# A minibinder against a Burkholderiales DUF4189 domain-containing protein

Target sequence: MKLLSSLDRRLLPALALGGLLGLAGAQAAPAGDAGPQLIGRLGKVAYYLVPPEQATDRAWYDRAIASVCEASESCFVRFYTNSQGVTPTLPLPEAIEREPTVMFQRSIKHGGQLFRWSCRLARSNNPADCF

Starting binder: MDEDYEEFREELEEHKEEFIEELAKKLVKKGSAAKVMKIGDDEIFIGLTLRNGKIKLQFISTIEGSEEKIREDLKKFVDDIEKKAAKLAKESSR

Here is the predicted structure of the unmutated complex.
Amino acid sequence: MKLLSSLDRRLLPALALGGLLGLAGAQAAPAGDAGPQLIGRLGKVAYYLVPPEQATDRAWYDRAIASVCEASESCFVRFYTNSQGVTPTLPLPEAIEREPTVMFQRSIKHGGQLFRWSCRLARSNNPADCF
Amino acid sequence: MDEDYEEFREELEEHKEEFIEELAKKLVKKGSAAKVMKIGDDEIFIGLTLRNGKIKLQFISTIEGSEEKIREDLKKFVDDIEKKAAKLAKESSR
Repeated sequence: MKLLSSLDRRLLPALALGGLLGLAGAQAAPAGDAGPQLIGRLGKVAYYLVPPEQATDRAWYDRAIASVCEASESCFVRFYTNSQGVTPTLPLPEAIEREPTVMFQRSIKHGGQLFRWSCRLARSNNPADCF
Repeated sequence: MDEDYEEFREELEEHKEEFIEELAKKLVKKGSAAKVMKIGDDEIFIGLTLRNGKIKLQFISTIEGSEEKIREDLKKFVDDIEKKAAKLAKESSR
């Protein structure tokens, strides 16, 4: 049976540790900070959910973009929240599609990067600064 | 920039009827459809969902500088798709 276990007092994690070994993905979630959740890709564009508590945190997006975009390659990503808790699919359900937060793109062809907040979240009401 | 937009216009016009038929059939059958158009090294994603006989358009373009022109062209294209989808839906209800 198992165990390893070992386990009475060390139980705290006894069971959690029991799963240890199947852990190829054991370190999936970063401790204190949930990462981007991929909804899917269509062409070059990748779609992600952002945790609601991080939706306006620029530093979270900087880390998320670094984790999902290869440096020096084209990268086209869009971030959304899902306040209605519907199943995320592509094309996006209307409930998610109306909740964009950030777009980021880097284009090797055009030679630049672009980060814009959704106009839903923009700190300025200038439409040229948001999407 | 304008060259990439013109290439999009040409590609859409060249295949317009084929794309309308394809997307309308998928919309009637599944309620949603998507298409990726490749324009040189750029892409335009077109996502469509059908609800109550109306199509919601989602689109993303990697072509810089022409988003509004592309949006207007796609809105007209979606109108044609809505007409085709309505026609196909009537035919299948017979």

All structures here, and all gains, losses and neutral effects, are computed estimates rather than measurements.

## The binder's third strand

Round 1 tests Q58E/I60L. Binder Q58 rests against target L92 and hydrogen-bonds to its backbone, while binder I60 lies against target V45 and R78. Judged against the baseline, the best design so far, the pair confers greatly diminished predicted binding. The variant cannot be placed reliably on the target. Glutamate lacks glutamine's hydrogen-bond donor and leucine branches differently from isoleucine, so either could be responsible.

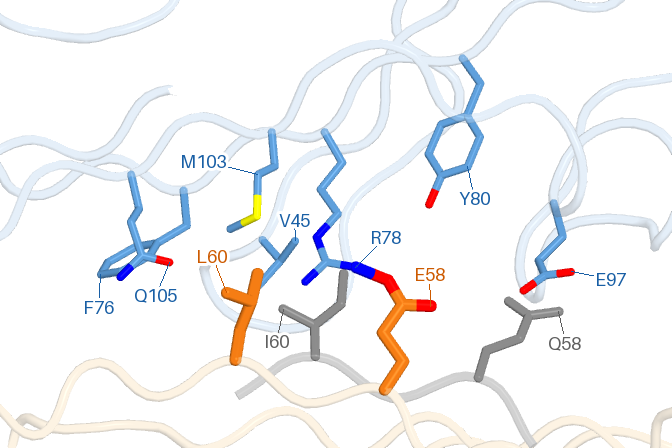
Q58E/I60L near target V45, R78 and E97, with old side chains in gray, new ones in orange and target residues in blue. Here and below, any dashes link polar atoms that lie close in one sampled model; the description keeps to bonds found in a majority of the models.

Round 2 makes K56E, reversing the charge of a binder lysine that only grazes target E94. The variant is predicted to be about as able to bind as the baseline and is not kept. E56 has no lasting target contact, which suggests that this position contributes little here.

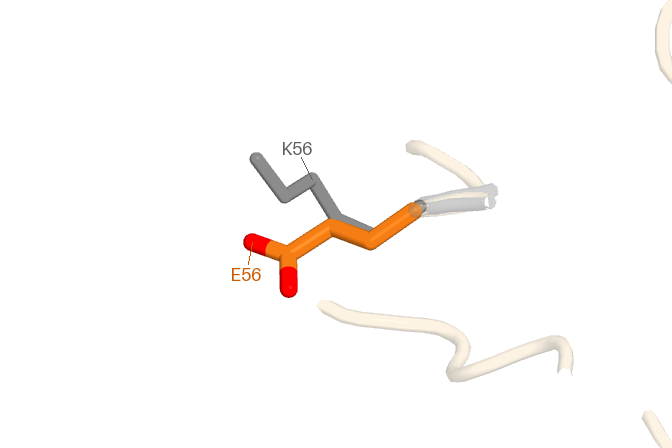
K56E, with the old binder overlaid on the new pose and no target residue close enough to draw.

Round 3 tries Q58L at the binder glutamine that bonds to target L92. The modelled complex binds far less tightly than the baseline, and no dependable arrangement emerges. Leucine offers a nonpolar surface but no side-chain hydrogen bond, so packing alone probably cannot replace the glutamine.

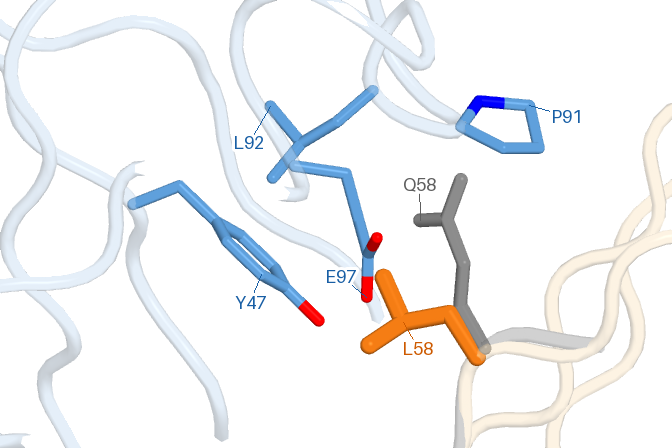
Q58L, overlaid on the earlier design's pose, near target Y47, P91, L92 and E97.

## The sheet facing target L42, K44 and P91

Round 4 introduces A33S/A34W in the binder's first strand. Both alanines brush target P91, and A34 also brushes target L42. With these mutations, the binder is expected to bind less avidly. Its position becomes uncertain. Tryptophan may be too bulky for the space, though the serine's effect cannot be separated out.

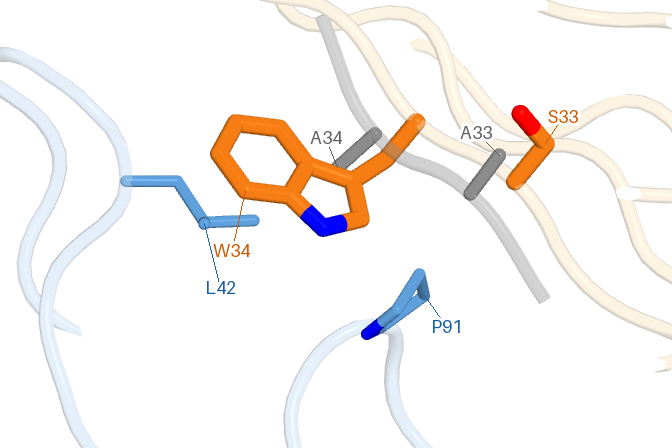
A33S/A34W beside target L42 and P91.

Round 5 combines F45W/I60Y. Binder F45 sits against target L42 and Y47, and binder I60 against target V45 and R78. The pair is predicted to weaken binding sharply, leaving no trustworthy pose. Enlarging side chains on adjacent strands could overfill the interface.

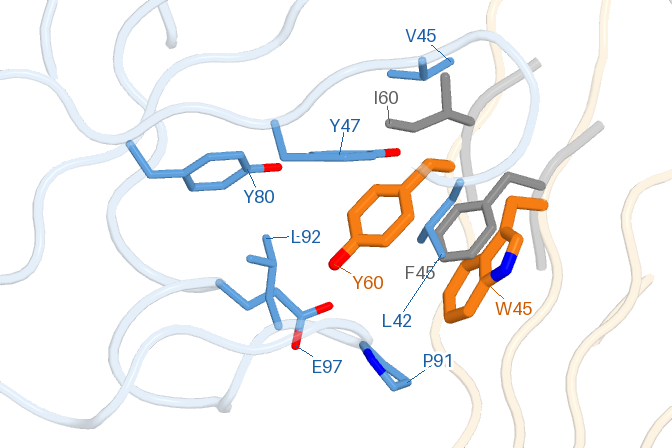
F45W/I60Y among target L42, V45, Y47 and Y80.

Round 6 makes A24R/E43Y. Binder A24, in the first helix, has no regular target contact, whereas binder E43 leans on target K44 and hydrogen-bonds to its backbone. Relative to the baseline, computed binding is much diminished. The new contacts cannot be read with confidence. Losing the carboxylate that accepts the hydrogen bond is one plausible cause, but the arginine may also matter.

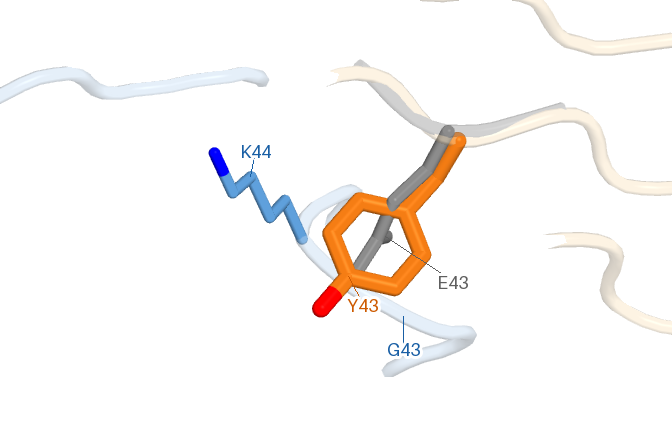
E43Y beside target G43 and K44.

Round 7 tests G47N, at a binder glycine in the second strand that lightly touches target P91. The variant is predicted to be far less able to bind, and it finds no convincing placement. Glycine has no side chain, so it may leave room for the proline ring that asparagine would take up.

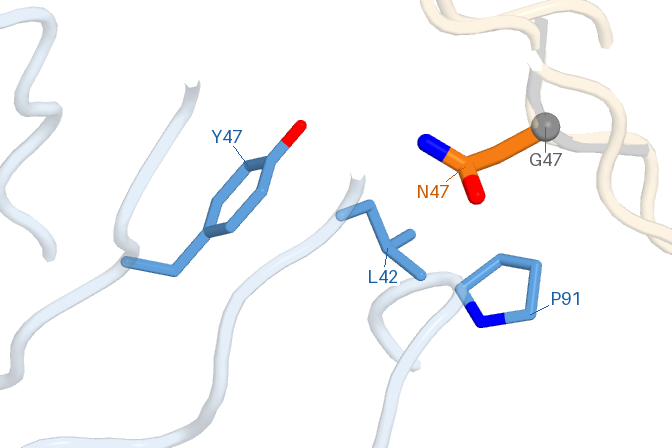
G47N, overlaid on the earlier design's pose, near target L42, Y47 and P91.

Round 8 pairs L48H/I63L. Binder L48 just reaches target P91, and binder loop residue I63 just reaches target H110. The modelled complex binds much less tightly than the baseline, with no clear docking position. Such faint contacts do not explain the loss, though a polar histidine could disturb the binder's own packing.

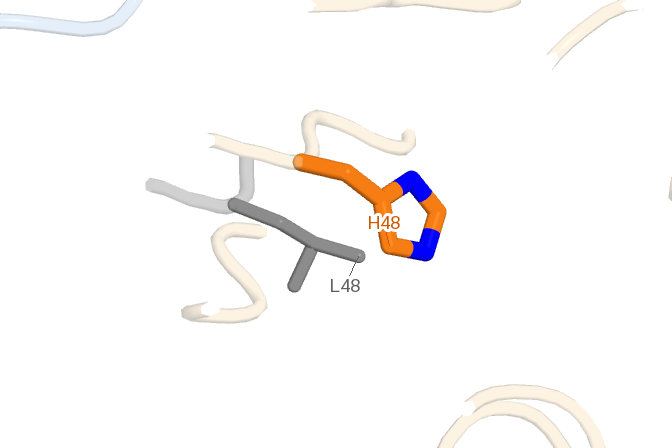
L48H, with no target residue close enough to draw.

Round 9 tries E43A/T49L. Binder E43 makes the backbone hydrogen bond to target K44, and binder T49 skims target P91 and L92. The binder is expected to bind far less avidly, and its pose is unresolved. As in round 6, the glutamate's hydrogen bond is a suspect, but both rounds carry a second mutation.

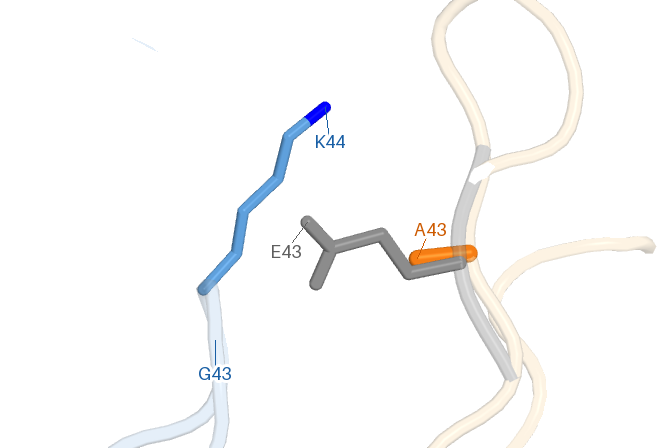
E43A beside target G43 and K44.

## The patch around target V45 and Y47

Round 10 isolates I60L, at the binder isoleucine lying against target V45 and R78. This mutation is predicted to weaken binding severely, again without a reliable pose. Leucine is the same size, so shape probably matters: isoleucine branches nearer the backbone and also suits strands better. I60L could have accounted for round 1, which therefore says little about Q58E.

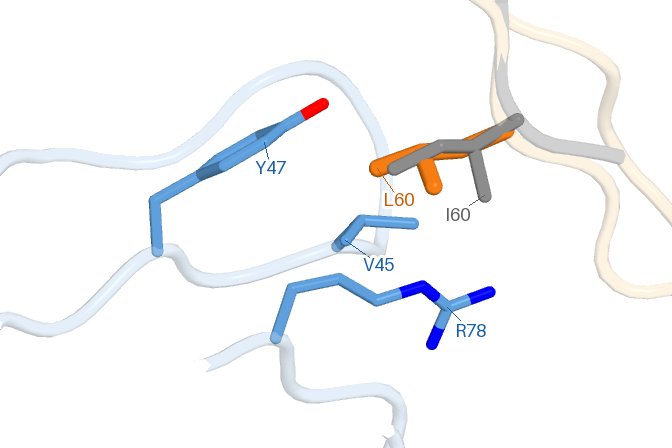
I60L near target V45, Y47 and R78.

Round 11 makes E11K/F45T. Binder E11, in the first helix, has no persistent target contact, and binder F45 meets target L42 and Y47. Judged against the baseline, the pair confers greatly improved predicted binding, and it becomes the new baseline.

K11 also makes no regular contact. T45 keeps target L42 but gives up Y47, and binder V36 now reaches L42 too. A small, strand-favoring threonine may let the sheet settle more snugly, which would fit the loss with tryptophan in round 5. Neither mutation is tested alone, however, and the charge reversal could contribute.

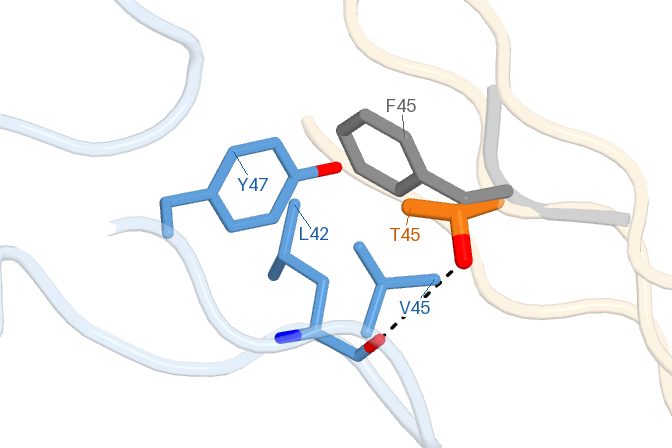
F45T near target L42, V45 and Y47.

## Around target P91 and L92

Round 12 tests L48F/Q58L. Binder L48 grazes target P91, while binder Q58 keeps its hydrogen bond to target L92 and now also touches target E97. The variant is predicted to be much less able to bind, and its placement is doubtful. Q58L was damaging by itself in round 3, so the phenylalanine need not be at fault.

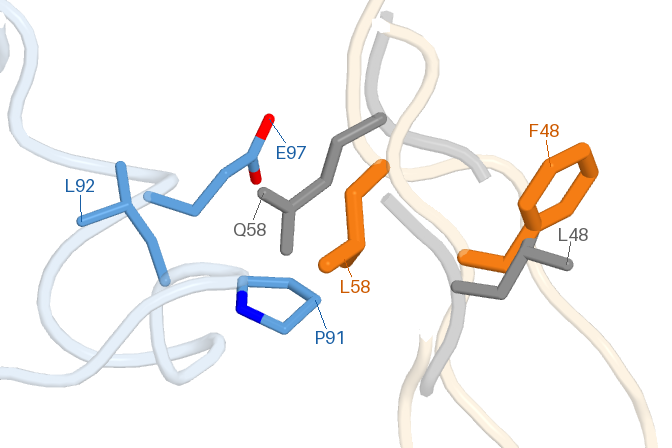
L48F/Q58L, overlaid on the earlier design's pose, near target P91, L92 and E97.

Round 13 tries Q58R, at the same binder contact with target L92 and E97. The modelled complex binds far less tightly than the baseline and has no credible pose. Arginine can donate hydrogen bonds, but it may be too long to reproduce glutamine's geometry.

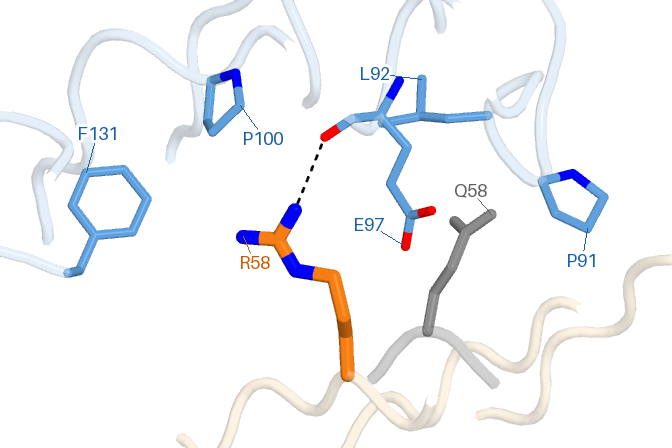
Q58R near target P91, L92 and E97.

Round 14 makes A34G, removing a binder methyl group that nestles against target L42 and P91 in this baseline. The binder is expected to bind much less avidly. G34 has no stable contact and binder S32 loses target P91, although binder T62 gains a backbone hydrogen bond to target Q105. Together with round 4, this suggests a small space that alanine fills well. Glycine may also loosen the strand.

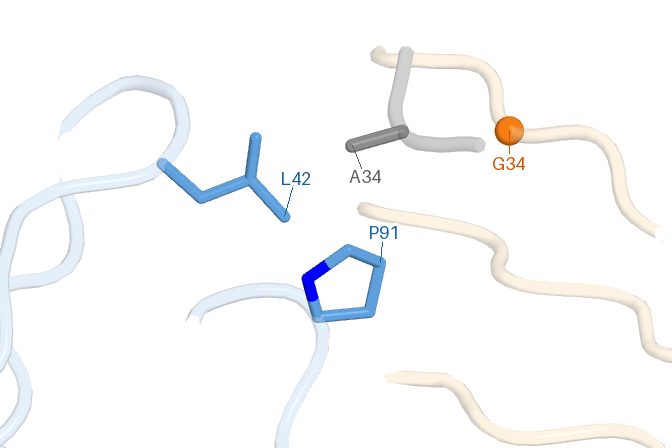
A34G beside target L42 and P91.

## Around target K109 and H110

Round 15 introduces E64P, at a binder loop residue resting against target H110. The mutation is predicted to strengthen binding and is carried forward into the baseline. P64 still lies against H110, so the contacts alone do not explain the gain. Proline restricts the backbone and may hold the loop in a suitable shape.

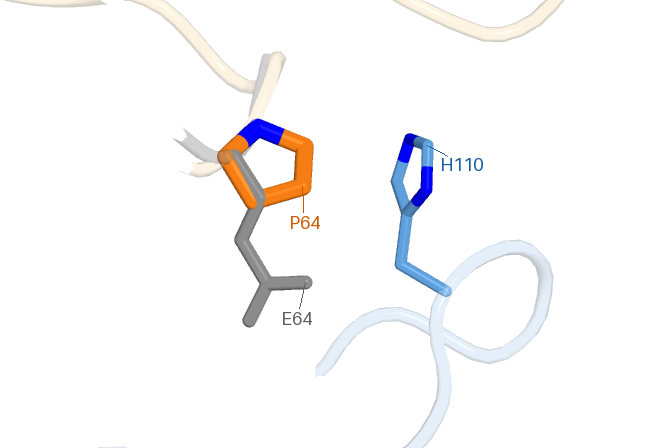
E64P beside target H110.

Round 16 combines D4Q/Q58R. Binder D4 forms a salt bridge with target K109. Binder Q58 touches target P91, L92 and E97 and hydrogen-bonds to the L92 backbone. Against the baseline, the pair confers greatly diminished predicted binding and is dropped.

Q4 only brushes target K109 and H110. R58 forms a salt bridge with target E97 but loses the backbone bond. Binder R51 gains packing against target E94 while approaching the like-charged target R98. The new salt bridge apparently cannot repay these costs, and round 13 suggests that Q58R could explain the loss alone.

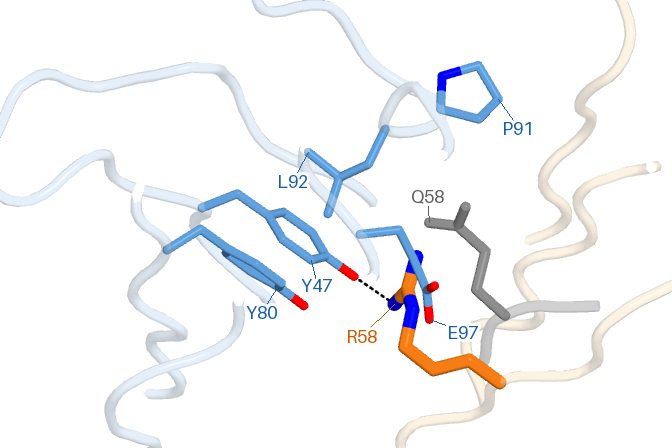
Q58R near target Y47, P91, L92 and E97.

## What this target wants

The best design is E11K/F45T/E64P, predicted to bind far better than the start, with a confidently modelled interface.

Final binder: MDEDYEEFREKLEEHKEEFIEELAKKLVKKGSAAKVMKIGDDEITIGLTLRNGKIKLQFISTIPGSEEKIREDLKKFVDDIEKKAAKLAKESSR

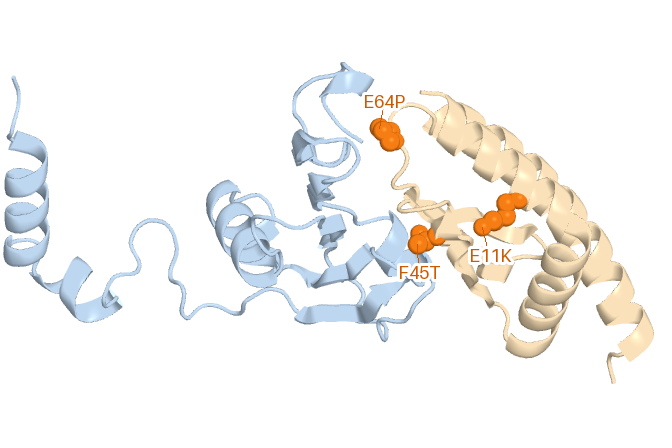
The final complex, with the target pale blue, the binder pale orange and side chains that differ from the start as orange spheres.

The predictions favor a closely fitted sheet with compact side chains toward target L42 and P91: alanine at binder position 34, glycine at 47 and threonine at 45, the last supported only together with K11. They favor isoleucine at binder position 60 against target V45, Y47 and R78, glutamine at 58 for the target L92 backbone, and proline at 64 beside target H110.

Polar contacts complete the modelled interface. Binder D41 and E43 hydrogen-bond with target K44, binder D4 and D42 pair with target K109, and binder R51 and K56 pair with target E94. These are less well tested, and K56 appeared dispensable in the starting design.

The predictions argue against replacing binder Q58, adding a side chain at 47 or removing one at 34, and, less firmly, against bulky aromatics in the contact face. Even exchanging isoleucine for leucine at 60 is predicted to be costly, so shape appears to matter as much as chemical class.